Designing an antibody against a bacterial SgcJ/EcaC family oxidoreductase

The antibody Fv covers a patch of strands and neighbouring loops on this SgcJ/EcaC family oxidoreductase, where aromatic rings and prolines mingle with charged side chains. All structures and binding outcomes here come from computer prediction, not measurement.

Target sequence: MDLDSSIESIVSTIENGWNEKKGEKYAEAFTEDAEFISITGKYLSGKNEITEWHNDIFEGVYSNTMLKVTVERTRQITDEIASVDSHFEFLQKGGTYFAPGWVLSHAVLKNTNEGWKILQLNNTVPYEPSR

Starting antibody: VH: EVQLVESGGGLIQPGGSLRLSCAASGLTFRRYPFSWVRQAPGKGLEWVSVISLSGDTFYADSVKGRFTISRDNSKNTLYLQMNSLRAEDTAVYYCARDRFLIWSWGQGTLVTVSS VL: DIQMTQSPSSLSASVGDRVTITCQASQDIYSLLNWYQQKPGKAPKLLIYDASKLETGVPSRFSGSGSGTDFTFTISSLQPEDIATYYCQQLYDTPLTFGQGTRLEIK

Numbering runs sequentially along each chain. Antibody residues are marked heavy or light, and unmarked residues are the target's. Each variant is built on and compared with the template, the best design so far.

What do heavy F100L and light Y30V do? They bring a large predicted loss, and the template stays. In CDR-H3, the leucine keeps P100 and V125 but loses I39. In CDR-L1, the valine only grazes V61, where tyrosine covered G60 and V61. Both smaller side chains probably leave surface uncovered.

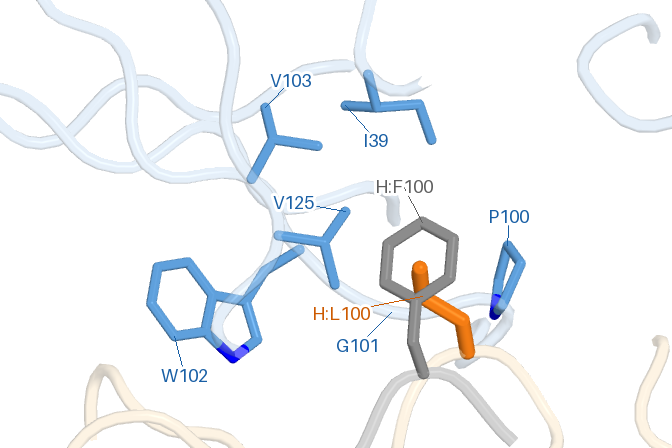
Heavy F100L near I39, P100 and V125, with the old side chain gray, the new one orange and target residues blue. Each close-up shows one of several predicted models, with close polar atoms joined by dashes; the text counts only contacts that most of the models share.

How do heavy R30L and heavy F58P fare? Predicted affinity falls, so both are dropped. Leucine in CDR-H1 gives up a salt bridge to E72. Proline in CDR-H2 scarcely reaches Y97, whereas phenylalanine lay against G95, T96 and Y97. Either loss could be responsible.

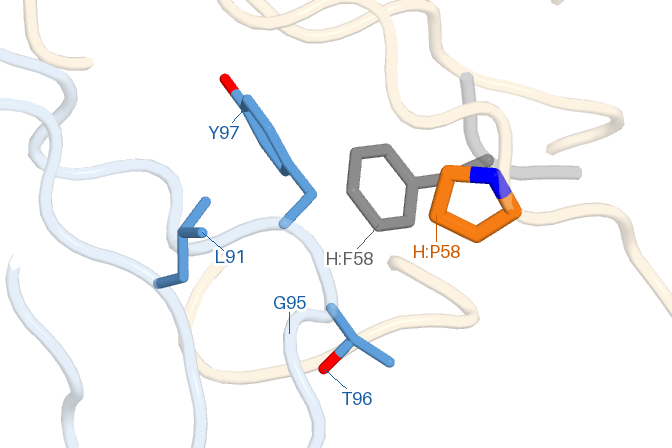
Heavy F58P near L91, G95, T96 and Y97.

What about heavy R99N with light L32R? The variant underperforms in silico and is set aside. The asparagine loses Y127. The arginine keeps V61 and P100, adds F98 and hydrogen-bonds to the A99 backbone, but a charge among these nonpolar residues may cost more than it earns.

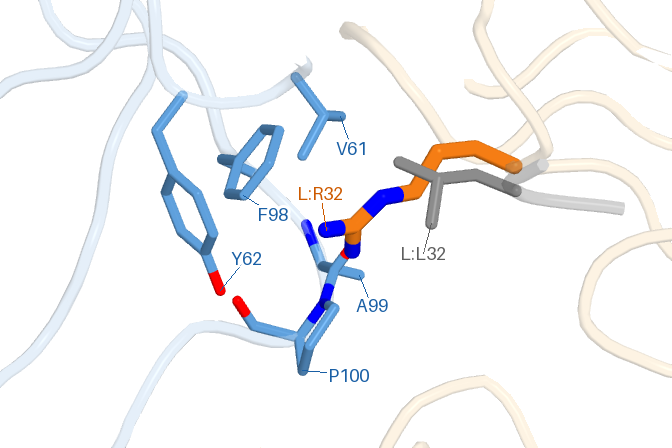
Light L32R near V61, F98, A99 and P100.

What follows from heavy F100W and heavy L101F? The pair is predicted to boost binding and enters the template. Tryptophan retains I39, P100 and V125, adds W102 and hydrogen-bonds to its backbone, which phenylalanine's ring cannot do. Heavy F101 keeps P100 but loses A99. Tryptophan looks the likelier contributor, though neither edit is tested alone.

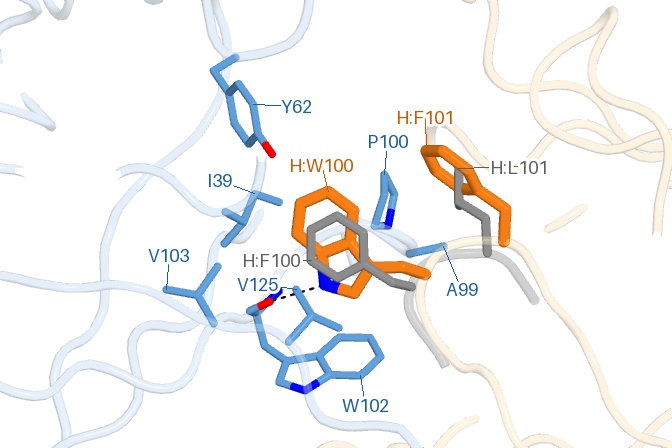
Heavy F100W and heavy L101F near I39, P100, W102 and V125.

How do heavy D98Q and light E55Q compare? They give a predicted gain and are carried forward. Heavy Q98 only brushes A99 and W102, loosening aspartate's contact with W102, and light position 55 has no lasting contact either way. These contacts do not explain the gain, though shedding negative charge may suit an acidic target.

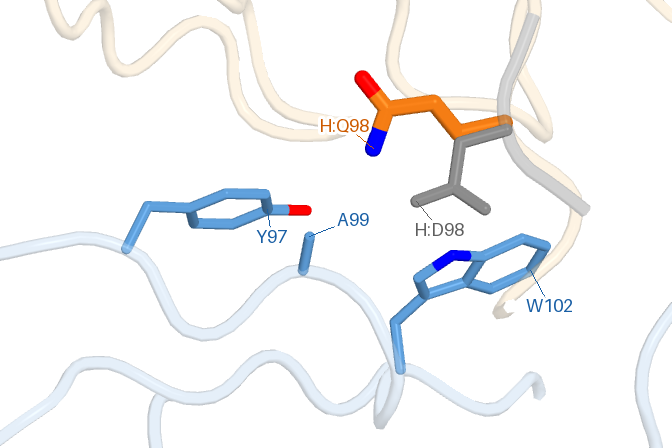
Heavy D98Q near Y97, A99 and W102.

What happens with heavy R99Q, heavy I102R and light S31N? Predicted affinity holds roughly level, and the template is unchanged. Glutamine stays against Y127 and adds a hydrogen bond to the P126 backbone, so it seems an adequate substitute for arginine. The other positions make no steady contact before or after.

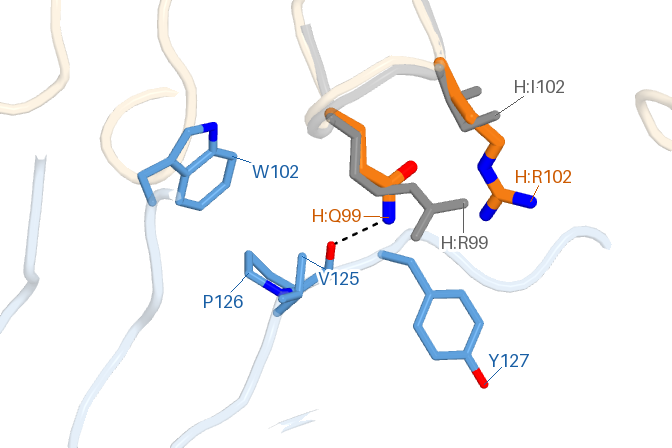
Heavy R99Q and heavy I102R, with V125, P126 and Y127.

And heavy L53N, heavy F58V and light Y30F together? Predicted affinity falls sharply, and none is kept. The asparagine preserves a backbone hydrogen bond to E89 but abandons H87 and W102. The valine loses L91 and T96 and hardly meets Y97. Light F30 still covers G60 and V61, so suspicion falls on the CDR-H2 edits.

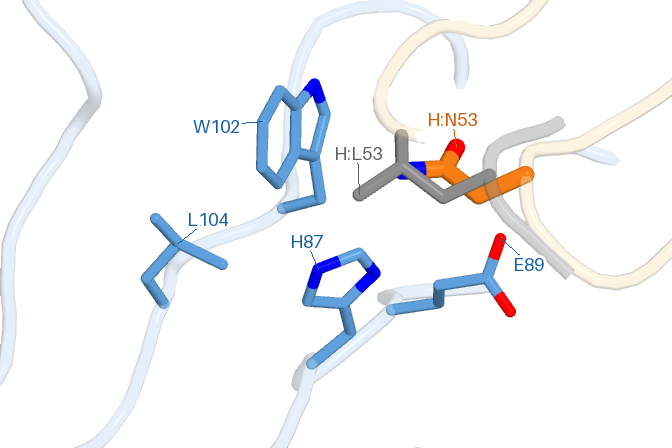
Heavy L53N near H87, E89 and W102.

Where does heavy R99Q with light Y30F land? It performs much like the template in silico and is not adopted. Glutamine again bonds to the P126 backbone, although heavy R97 loses its salt bridge to E128. Light F30 keeps tyrosine's contacts, suggesting that the ring matters more than the hydroxyl.

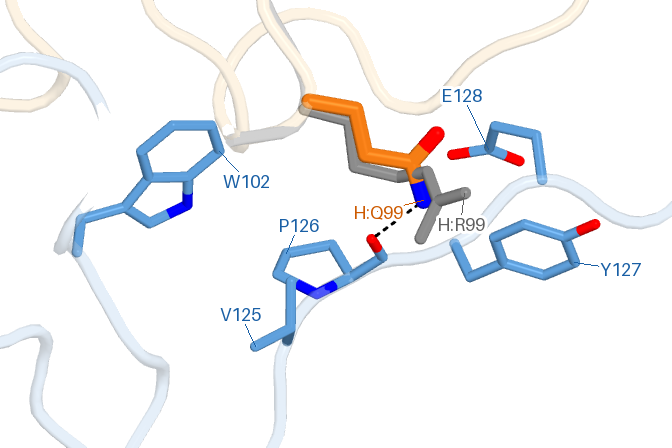
Heavy R99Q near P126, Y127 and E128.

What is the effect of heavy P33M and light L96M? They are predicted to diminish binding and are discarded. Heavy M33 adds Y97 and A99 to proline's contact with W102, while light M96 still meets A99. However, heavy V50 loses Y97 and heavy F58 loses L91. The longer, flexible methionine may crowd its neighbours.

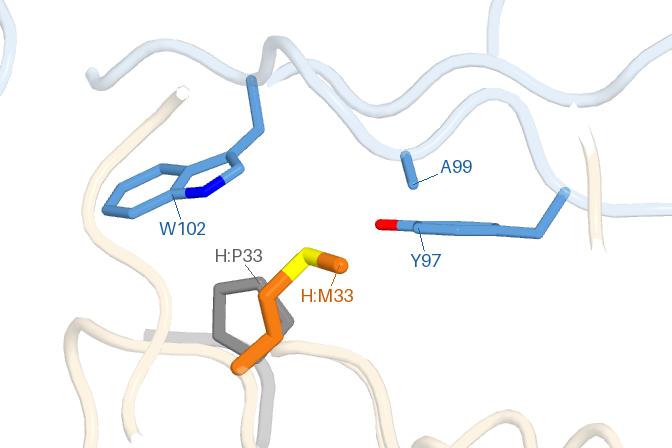
Heavy P33M near Y97, A99 and W102.

How does the trio of heavy Y32R, heavy P33E and heavy S54D perform? The predicted loss is large, and the template stands. Arginine gives up tyrosine's close fit against W102, P126 and E128, including a hydrogen bond to E128. Both new acids sit near E89, which heavy S54 had hydrogen-bonded, and probably repel it. Heavy D54 gains a salt bridge to K68, but heavy D56 loses its own.

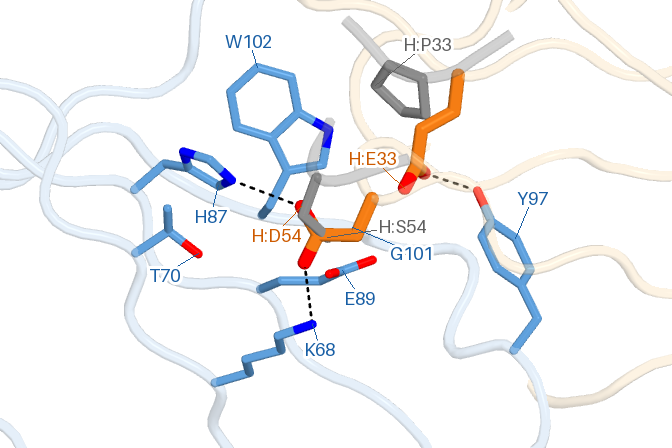
Heavy S54D and heavy P33E near K68, H87, E89 and Y97.

What comes of heavy S52T and heavy L53N? The pair underperforms in silico and is left behind. Threonine preserves serine's hydrogen bond to E89 and its contact with Y97. Asparagine only skims H87, E89 and W102, so losing leucine's nonpolar fit is again a plausible cause.

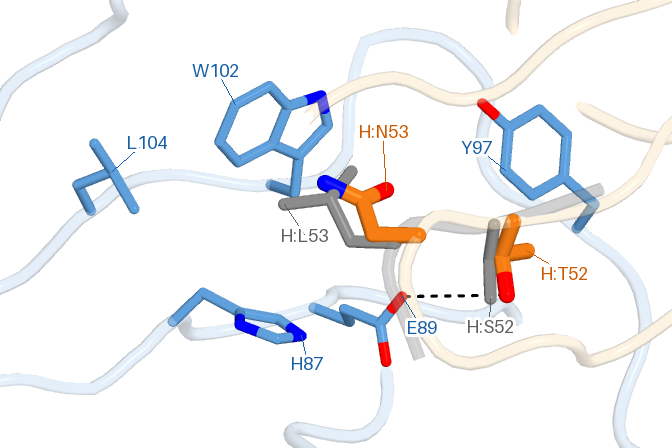
Heavy L53N and heavy S52T near H87, E89, Y97 and W102.

What if the edits are heavy F58L and heavy R99V? Predicted affinity falls steeply, so neither is retained. Leucine holds T96 and Y97 but misses L91. Valine loses Y127 and cannot offer glutamine's side-chain hydrogen bond. Both sites appear to need more reach.

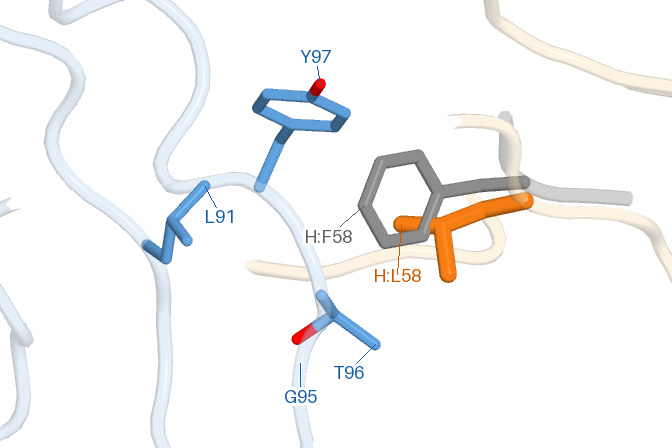
Heavy F58L near L91, T96 and Y97.

What do heavy S52L and heavy L53S yield? They are predicted to diminish binding greatly and are dropped. Heavy L52 gains L91 but forfeits the hydrogen bond to E89. Heavy S53 supplies such a bond, yet leaves H87 and W102. The polar and nonpolar roles of these neighbours do not seem interchangeable.

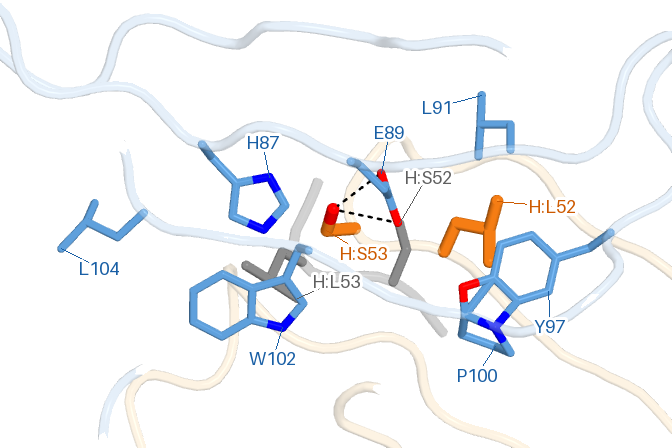
Heavy L53S and heavy S52L near H87, E89, L91 and W102.

What results from heavy R31V, heavy R99Q and heavy I102R? This variant outperforms the template in silico and replaces it. Valine surrenders a salt bridge to E72, keeps L104 and adds P126, while heavy Y32 gains a hydrogen bond to the Y127 backbone. Heavy Q99 bonds to the P126 backbone, and heavy R102 has no lasting contact. Those two edits made little difference earlier alongside light S31N, which points to the valine without strictly isolating it.

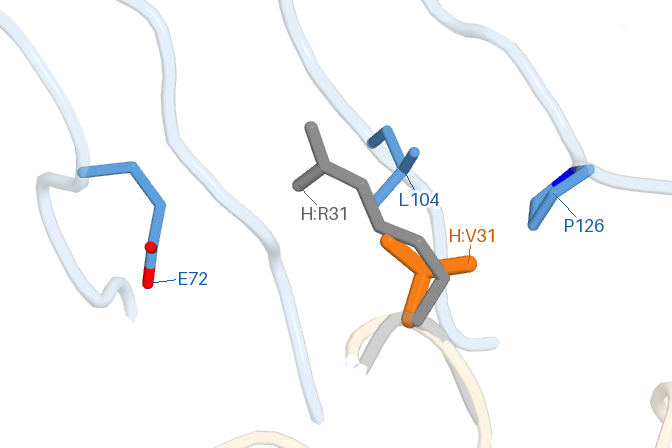
Heavy R31V near E72, L104 and P126.

The best design carries heavy R31V, D98Q, R99Q, F100W, L101F and I102R, plus light E55Q. It shows a large predicted gain over the start, with a confidently modelled interface.

Final antibody: VH: EVQLVESGGGLIQPGGSLRLSCAASGLTFRVYPFSWVRQAPGKGLEWVSVISLSGDTFYADSVKGRFTISRDNSKNTLYLQMNSLRAEDTAVYYCARQQWFRWSWGQGTLVTVSS VL: DIQMTQSPSSLSASVGDRVTITCQASQDIYSLLNWYQQKPGKAPKLLIYDASKLQTGVPSRFSGSGSGTDFTFTISSLQPEDIATYYCQQLYDTPLTFGQGTRLEIK

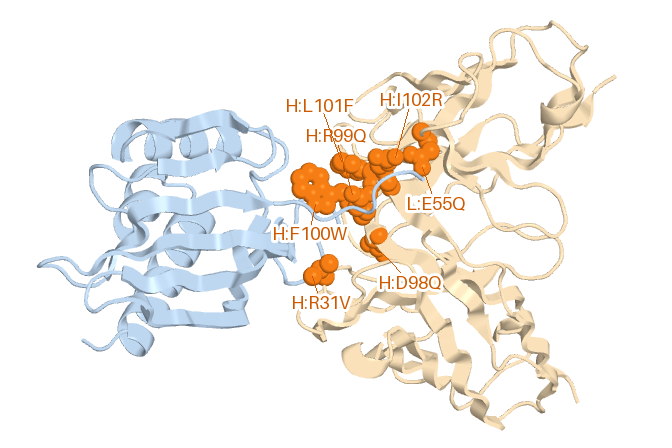
The final complex, with the target pale blue, the antibody pale orange and side chains that differ from the start as orange spheres.

The predictions favor aromatic rings at the main contacts: tryptophan at heavy 100 against I39, W102 and V125, tyrosine at heavy 32 against P126 and E128, phenylalanine at heavy 58 against L91, T96 and Y97, and tyrosine or phenylalanine at light 30 over G60 and V61. They also favor valine at heavy 31, proline at heavy 33 and leucine at heavy 53 and light 32. Small hydroxyl side chains at heavy 52 and 54 suit E89, while glutamine or arginine at heavy 99 reaches Y127.

Since the edits came in groups, these preferences are inferences. They argue against shrinking the rings, making heavy 53 polar and placing acids beside E89.